Side-chain substitutions in a minibinder against the protocatechuate 3,4-dioxygenase alpha subunit

The target was the alpha subunit of protocatechuate 3,4-dioxygenase, a bacterial enzyme that cleaves an aromatic ring. The site comprised a strand near its C-terminus and a neighbouring sheet face, bordered by loops and helical residues.

The target sequence, possibly a single domain, was: MRETPSQTAGPYLHIGLAPEGRASFGRDLRAPGVRGEAMELGGTVRDGAGEPCGDALIELWQPDAAGRFPGTPGADSAFGGYGRCACDAAGRYRFETIRPGAPFVSLLVFARGINAALHTRAYLEPAEDDVLRAAGDRAGTLMAAWDGATARFDIRLQGTGETVFLDF

The starting minibinder, 71 residues long, was: GRENRVKVNLAVALELAQMYKRRFIADGYTAEIEIVDGEDILLIVRAQRKNDETGELEYATATIRLRKENQ

Predicted complex (target, then binder):
């Protein structure tokens, strides 16, 4: 009957910064033997005034190079698909990963003053799906821009050019 | 912000639930997703782990609610 509160801040930040090397690094999703084309995904997180959000935390979720999520039949056993990256003081984040067998990756954004995570997607190529259709004229905020092997995806939390976030 | 929110379907909500589940697993929990189809659809990620220092079970939960839009 009562809705259980979502656990989206505080304890996660502490656990995510624990000195477990591989887990706490979380931003390098490439392990020995992983399949797929190497890439980087990065960008800046800014607030409504355009100021960098140096206290932001970004989480990444993506399928493997064949488009399969970990735990499903045929998924690449060397790929965990989950990453975590604390922004630096200039609001910058960066993941080292492989190009997914899907047009986008999923992101959660945590920042000071936000009780619930903000869910978005970074599209690495054009696609047709319900999220982009619903975003309409604002779909451009979901498109990453490539520079070589690096996809840039800037996140605006408010204001002009605000990134489309997904809601329930 | 609120002005750029897009309502999503169950498949996208499950995507988010998988992200919470993977976060719990990365933090040392076992975790599972439960779907409760009642007045609203709830996706509940329930997680537990044993605290190595005390031997006690620790629990964590993340809940995603999809409001049924047609009433």
């Amino acid at each position: 009957m009562r809705e259980t509160p979502s656990q989206t801040a505080g304890p996660y930040l502490h656990i995510g910064l624990a000195p477990e090397g591989r887990a706490s690094f979380g931003r390098d999703l490439r392990a020995p033997g992983v399949r797929g084309e190497a890439m980087e995904l990065g960008g800046t997180v800014r607030d409504g005034a355009g100021e960098p959000c140096g206290d932001a935390l970004i989480e990444l979720w993506q399928p493997d190079a064949a488009g399969r999520f970990p735990g499903t039949p045929g998924a690449d056993s060397a790929f965990g698909g989950y990453g975590r990256c604390a922004c630096d003081a200039a609001g910058r984040y960066r993941f080292e990963t492989i190009r997914p067998g899907a047009p986008f990756v999923s992101l959660l954004v945590f920042a000071r003053g936000i009780n619930a995570a903000l869910h978005t997607r970074a599209y690495l190529e054009p696609a047709e799906d319900d999220v982009l259709r619903a975003a309409g004229d604002r779909a451009g905020t979901l498109m990453a821009a490539w520079d070589g092997a690096t996809a840039r995806f800037d996140i605006r939390l408010q204001g002009t050019g605000e990134t489309v976030f997904l809601d329930f | 912000g609120r002005e750029n929110r897009v309502k999503v379907n169950l498949a996208v909500a499950l995507e988010l639930a998988q992200m919470y589940k993977r976060r719990f697993i990365a933090d040392g929990y076992t975790a599972e997703i439960e779907i409760v189809d009642g007045e609203d659809i709830l996706l509940i990620v329930r997680a537990q782990r044993k605290n190595d220092e005390t031997g006690e079970l620790e629990y964590a939960t993340a809940t995603i609610r999809l409001r049924k839009e047609n009433q």

None of these binders was made or assayed, so all structures and binding outcomes are computed predictions.

In the starting model, the binder's first strand paired with the backbone of target Phe165 and Asp167. Its first helix lay across target Trp61, Tyr82, Leu108 and His119, with salt bridges to Glu59, Arg84 and Arg121. Each candidate was built on the best design so far, the template, and compared with it.

The first candidate changed Ala26 to Val in the binder's helix and was neither a better nor a poorer predicted binder. Alanine had rested against target Tyr82, and valine reached Phe25 as well. Elsewhere, binder Val6 gained target Leu166, while binder Glu15 lost target Ser106 and His119. The gains and losses may have cancelled, and the template kept alanine.

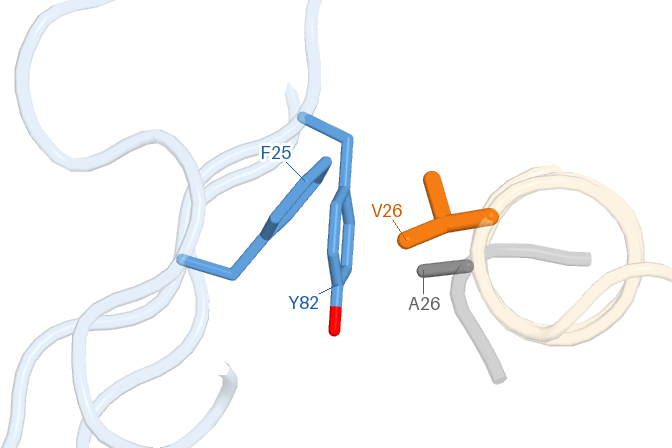
Ala26 to Val beside target Phe25 and Tyr82, with the old side chain gray, the new one orange and target residues blue. These views use one predicted model apiece and draw its polar contacts as dashes; a bond that most other predictions lack is treated as absent in the text.

Changing Asp52 to Pro in a loop and Leu66 to Phe in the fourth strand gave a better predicted binder. Position 52 had no stable contact either way. Leu66 had only grazed target Phe168, whereas phenylalanine settled against it in a shifted pose. Contact between the aromatic rings is a plausible explanation, but proline may also have stiffened its loop, and neither substitution was tried alone. Both entered the template.

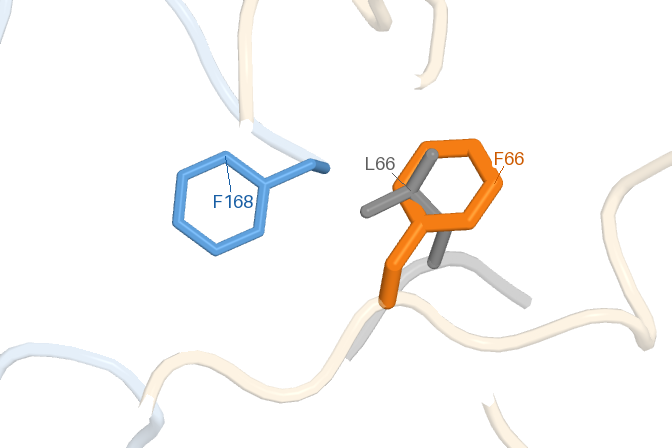
Leu66 to Phe, shown with target Phe168.

Arg67 to Asn, in the loop after the fourth strand, left predicted binding about the same. Neither residue engaged the target consistently. The pose moved, and binder Arg22 lost its hydrogen bond to the backbone of target Pro70 at no apparent cost. Arg67 stayed.

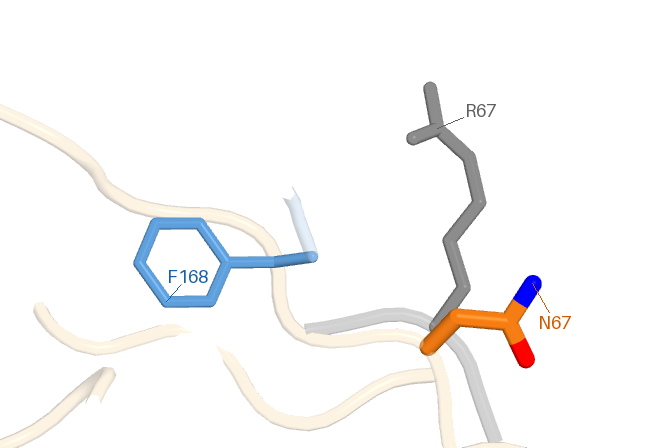
Arg67 to Asn near target Phe168, with the old binder laid onto the new pose.

With Arg22 to Met in the helix, the next candidate was a better predicted binder and became the template. Arginine had lain against target Trp61, Pro70 and Tyr82, hydrogen bonding to the Pro70 backbone. Methionine kept only the aromatic partners, which suggests that an uncharged side chain suited those rings well enough to outweigh the lost bond. The pose also adjusted, bringing binder Ile25 onto target Phe25 and binder Asn4 onto target Thr163.

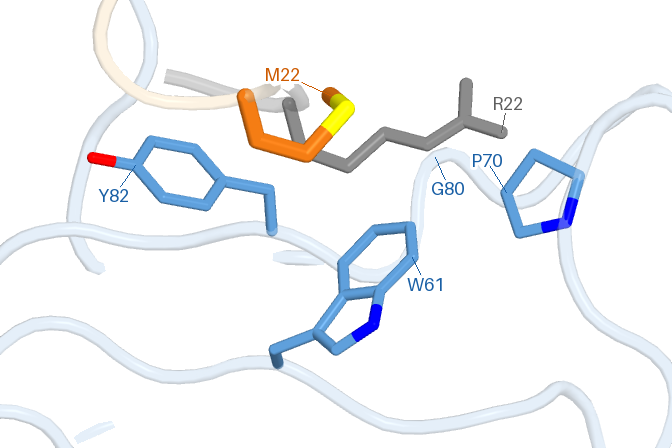
Arg22 to Met among target Trp61, Pro70, Gly80 and Tyr82.

Ala13 to Asp in the helix, together with Ala60 to Leu in the fourth strand, made a poorer predicted binder. Ala13 had touched target Phe168, a contact aspartate did not maintain, while position 60 remained uninvolved. As the binder shifted, its Val8 lost a backbone hydrogen bond to target Asp167, and its helix lost contacts with target Tyr82 and Phe25. A carboxylate beside a phenyl ring was the likelier problem, although the leucine could not be cleared. Neither was kept.

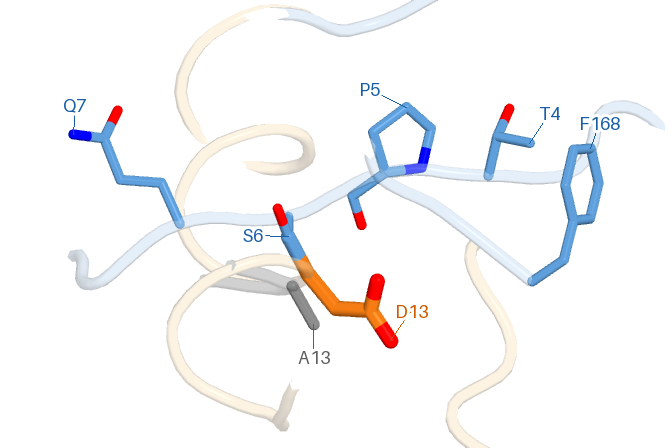
Ala13 to Asp with target Thr4, Pro5, Ser6, Gln7 and Phe168.

The candidate carrying Ala26 to Gly was a poorer predicted binder and was set aside. In this template the alanine methyl sat against target Phe25, whereas glycine only brushed Leu17, Phe25 and Arg84. Since valine had been tolerated, the position seemed to need at least a small nonpolar side chain. Glycine's flexibility may also have loosened the helix.

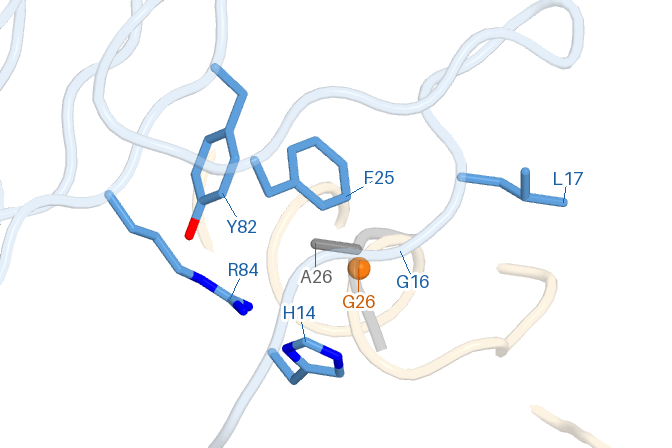
Ala26 to Gly near target Leu17, Phe25, Tyr82 and Arg84.

Leu16 to Phe, also in the helix, produced a better predicted binder. Leucine had contacted target Leu108, His119 and Phe168. Phenylalanine retained these and extended to Ser106 and Leu166, probably because the broad ring filled this largely nonpolar hollow more completely. Its neighbours adjusted, with binder Val12 trading target Leu166 for Arg121 and binder Glu15 leaving target Ser106. Phe16 was carried forward.

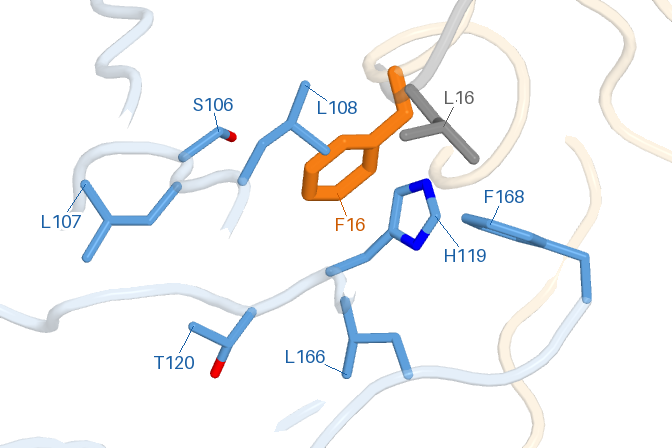
Leu16 to Phe amid target Ser106, Leu108, His119, Leu166 and Phe168.

Ala60 to Ser in the fourth strand made no appreciable difference to predicted binding. Neither side chain held a target contact, so the added hydroxyl had no evident partner there. A change of pose brought binder Arg67 against target Phe168, but the template stood.

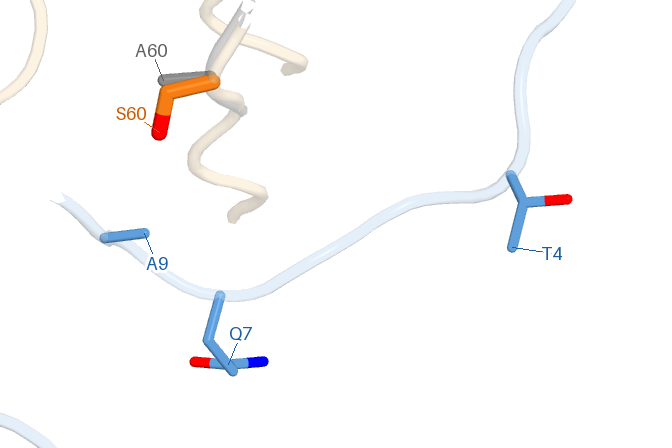
Ala60 to Ser, shown with target Thr4, Gln7 and Ala9.

Changing Ala13 to Ile in the helix yielded a poorer predicted binder, and alanine was retained. Isoleucine still touched target Phe168, but the pose moved and binder Lys7 and Phe66 both lost their hold on that residue, including the hydrogen bond from Lys7 to its backbone. The branched side chain apparently crowded the other groups gathered around Phe168. Taken with the aspartate candidate, this suggested that position 13 needed to be small as well as nonpolar.

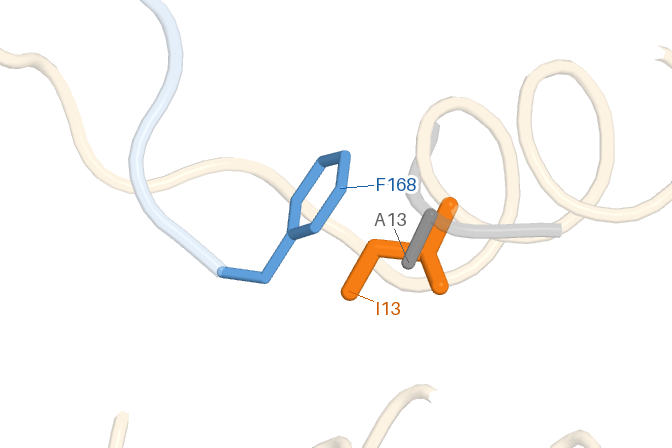
Ala13 to Ile beside target Phe168.

Leu57 to Met, in the fourth strand, gave an equivalent predicted binder and was not adopted. Although the pose shifted, this exchange of similar nonpolar side chains took place away from the target.

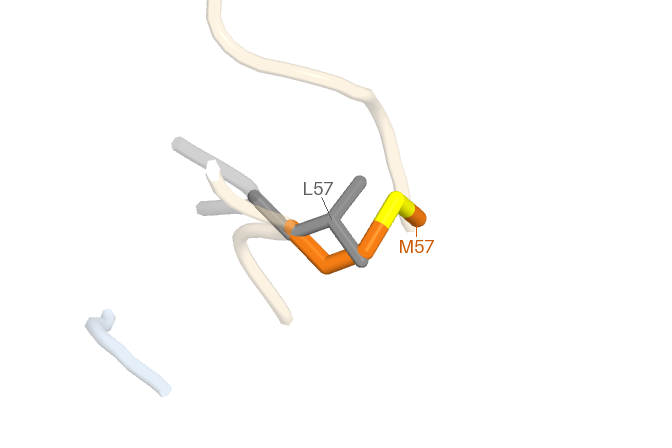
Leu57 to Met, with no target residue near enough to draw.

After Phe24 to Asp in the helix, predicted binding was much as before. Phenylalanine had made no lasting target contact, and aspartate merely skimmed target Tyr12. Binder Ala60 picked up that same tyrosine, while binder Arg23 lost target Phe110. Even this sharp change in chemistry was tolerated, presumably because it lay at the margin of the interface. The template kept Phe24.

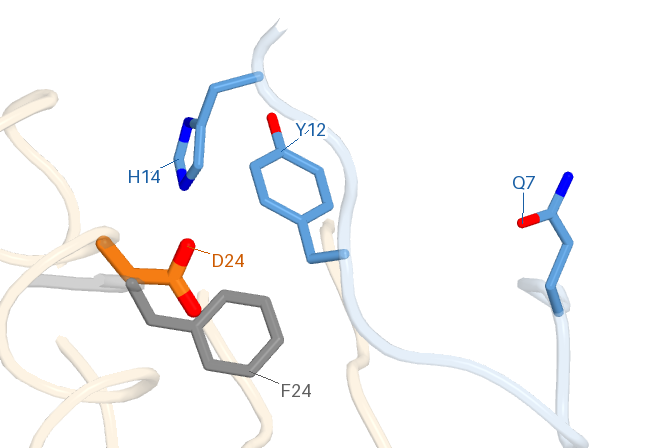
Phe24 to Asp near target Gln7, Tyr12 and His14.

Asn4 to Arg, in the loop before the first strand, resulted in a comparable predicted binder. Asparagine had touched target Arg138 and Glu162 and formed hydrogen bonds with the backbones of Glu162 and Phe165. In the altered pose, arginine made only a backbone hydrogen bond to Arg138. The salt bridge to target Asp167 passed from binder Arg5 to Arg67, perhaps compensating in part. The substitution was not retained.

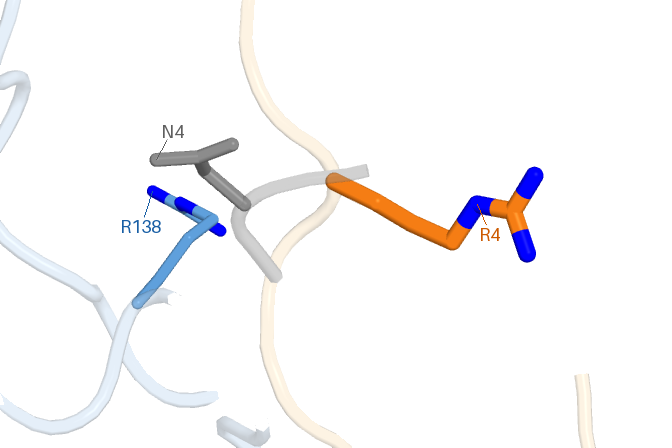
Asn4 to Arg with target Arg138, the old binder superimposed on the new pose.

The Leu57 to Glu candidate was level with the template as a predicted binder and did not replace it. Like leucine and methionine, glutamate found no target partner from this part of the fourth strand, so the interface seemed indifferent to the added charge.

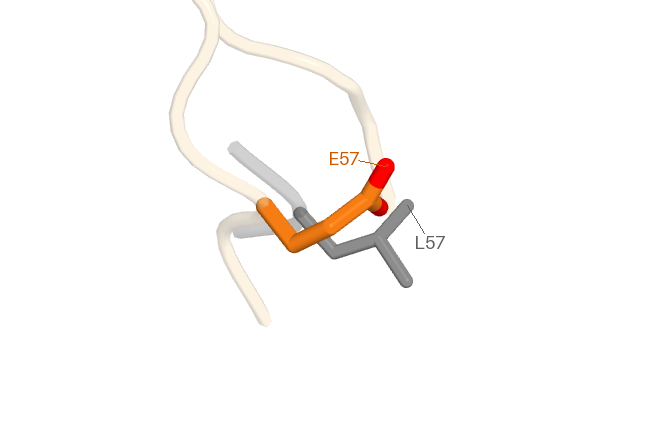
Leu57 to Glu, with the target too distant to appear.

Asn4 to Leu left predicted binding essentially unchanged. Leucine leaned on target Glu162 but gave up the Arg138 contact and the hydrogen bonds made by Asn4, and binder Arg5 lost its salt bridge to target Asp167. Asparagine stayed, though both replacements implied that its particular polar contacts were dispensable.

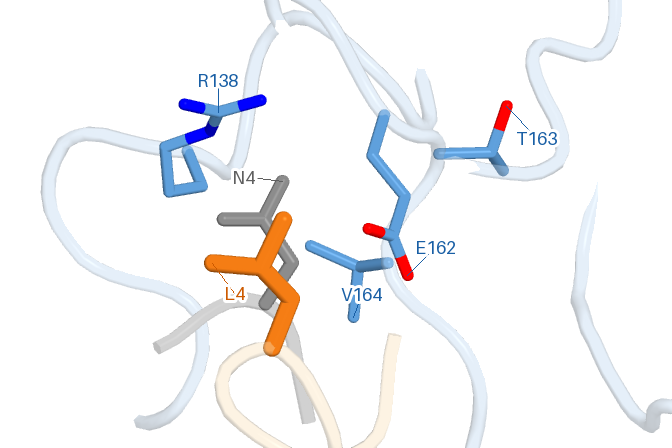
Asn4 to Leu alongside target Arg138, Glu162, Thr163 and Val164.

With Thr63 to Val in the fourth strand, the candidate was no better or poorer a predicted binder. Threonine had made glancing contact with target Ser6 and Thr8, while valine rested against target Glu3. Swapping a hydroxyl for a methyl probably offered little beside such polar residues, and the template was unchanged.

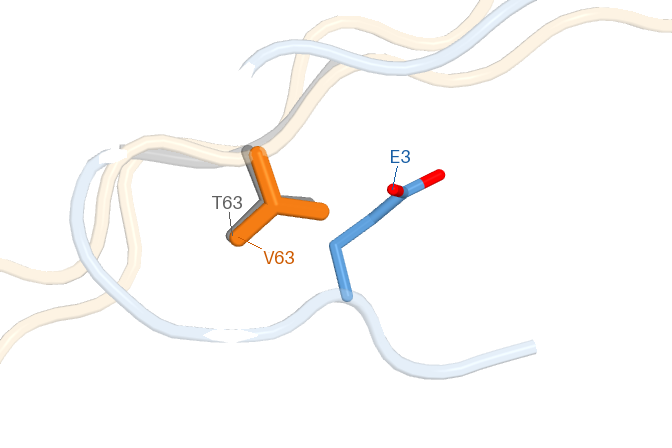
Thr63 to Val next to target Glu3.

Glu15 to Tyr in the helix and Arg67 to Phe in the last loop together gave a poorer predicted binder. Glutamate had formed a salt bridge with target Arg121. Tyrosine instead lay among Trp61, Phe69, Phe104 and Ser106, and binder Val12 also lost Arg121. Position 67 kept its backbone hydrogen bond with target Phe168. The new aromatic contacts may not have repaid the loss of the charge pair, although an effect of Phe67 could not be excluded. Both substitutions were dropped.

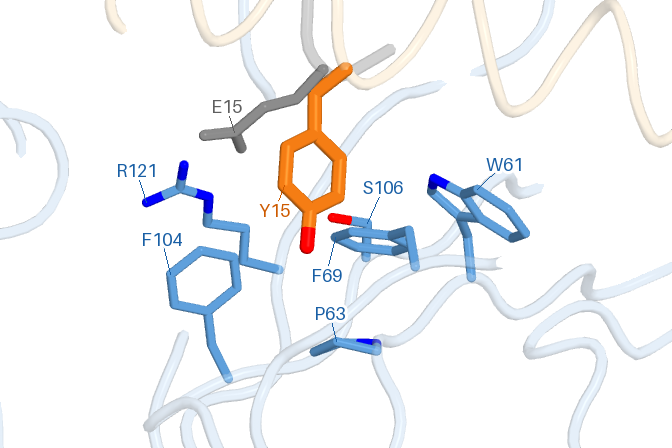
Glu15 to Tyr among target Trp61, Phe69, Phe104, Ser106 and Arg121.

Combining Phe16 to Ile with Tyr20 to Ser, a helical turn apart, made a far poorer predicted binder. Isoleucine reached target Leu108, His119 and Phe168, as leucine once had, but missed Ser106 and Leu166. Tyr20 had covered target Leu108 and His119 and hydrogen bonded to the histidine, whereas serine bonded only to target Glu3. The pose shifted, parting binder Lys7 from target Phe168 and binder Val12 from target Arg121. Removing both rings probably hollowed out the centre of the interface, though their separate shares remained unknown. The template kept both.

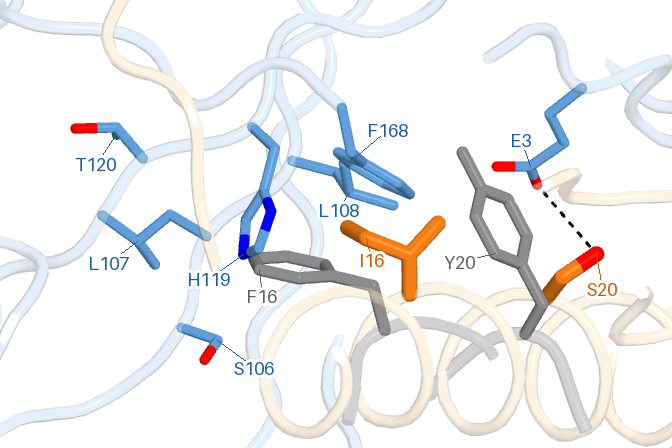
Phe16 to Ile and Tyr20 to Ser with target Glu3, Ser106, Leu108, His119 and Phe168.

Met22 to Tyr in the helix, paired with Thr63 to Glu in the fourth strand, gave a similar predicted binder, and neither was adopted. Tyrosine kept target Trp61 but exchanged Tyr82 for Pro70, and glutamate lost threonine's faint contacts with target Ser6 and Thr8. In the shifted pose, binder Arg23 left target Phe110. The result was consistent with position 22 accepting different uncharged side chains against the tryptophan.

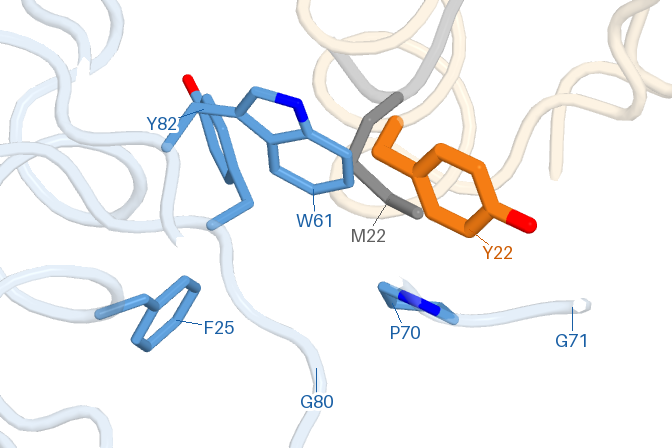
Met22 to Tyr near target Phe25, Trp61, Pro70 and Tyr82.

The best design overall carried Leu16 to Phe, Arg22 to Met, Asp52 to Pro and Leu66 to Phe. It was a far better predicted binder than the start, with a confidently modelled interface.

Its sequence was: GRENRVKVNLAVALEFAQMYKMRFIADGYTAEIEIVDGEDILLIVRAQRKNPETGELEYATATIRFRKENQ

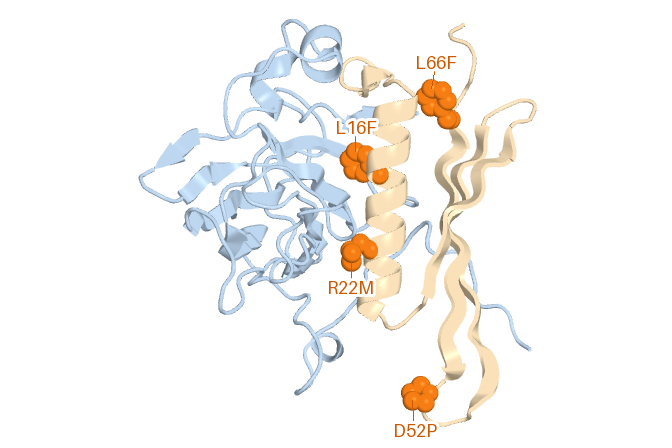
The final complex, with the target pale blue, the binder pale orange and side chains that differ from the start as orange spheres.

Against this target, the predictions favored a binder that paired its backbone, through Val6 and Val8, with target Phe165 and Asp167 and laid large side chains across the sheet. Binder Phe16 and Tyr20 covered target Leu108 and His119, with binder Met19 alongside, while an uncharged residue such as methionine at position 22 suited target Trp61 and Tyr82. Target Phe168 was best surrounded by binder Lys7, Val8, Phe16, Ile64 and Phe66, with a small alanine at position 13 leaving it room. Binder Glu15, Arg23 and Asp27 supplied opposite charges for target Arg121, Glu59 and Arg84, respectively, though none was varied alone.

The predictions argued against bulk at binder position 13 and glycine at 26, where alanine or valine served. On the evidence of paired substitutions, they also disfavored an acid at 13, tyrosine in place of Glu15 and, most strongly, losing the rings at 16 and 20 together. Positions 4, 24, 57 and 63 tolerated the substitutions tried but offered no predicted gain.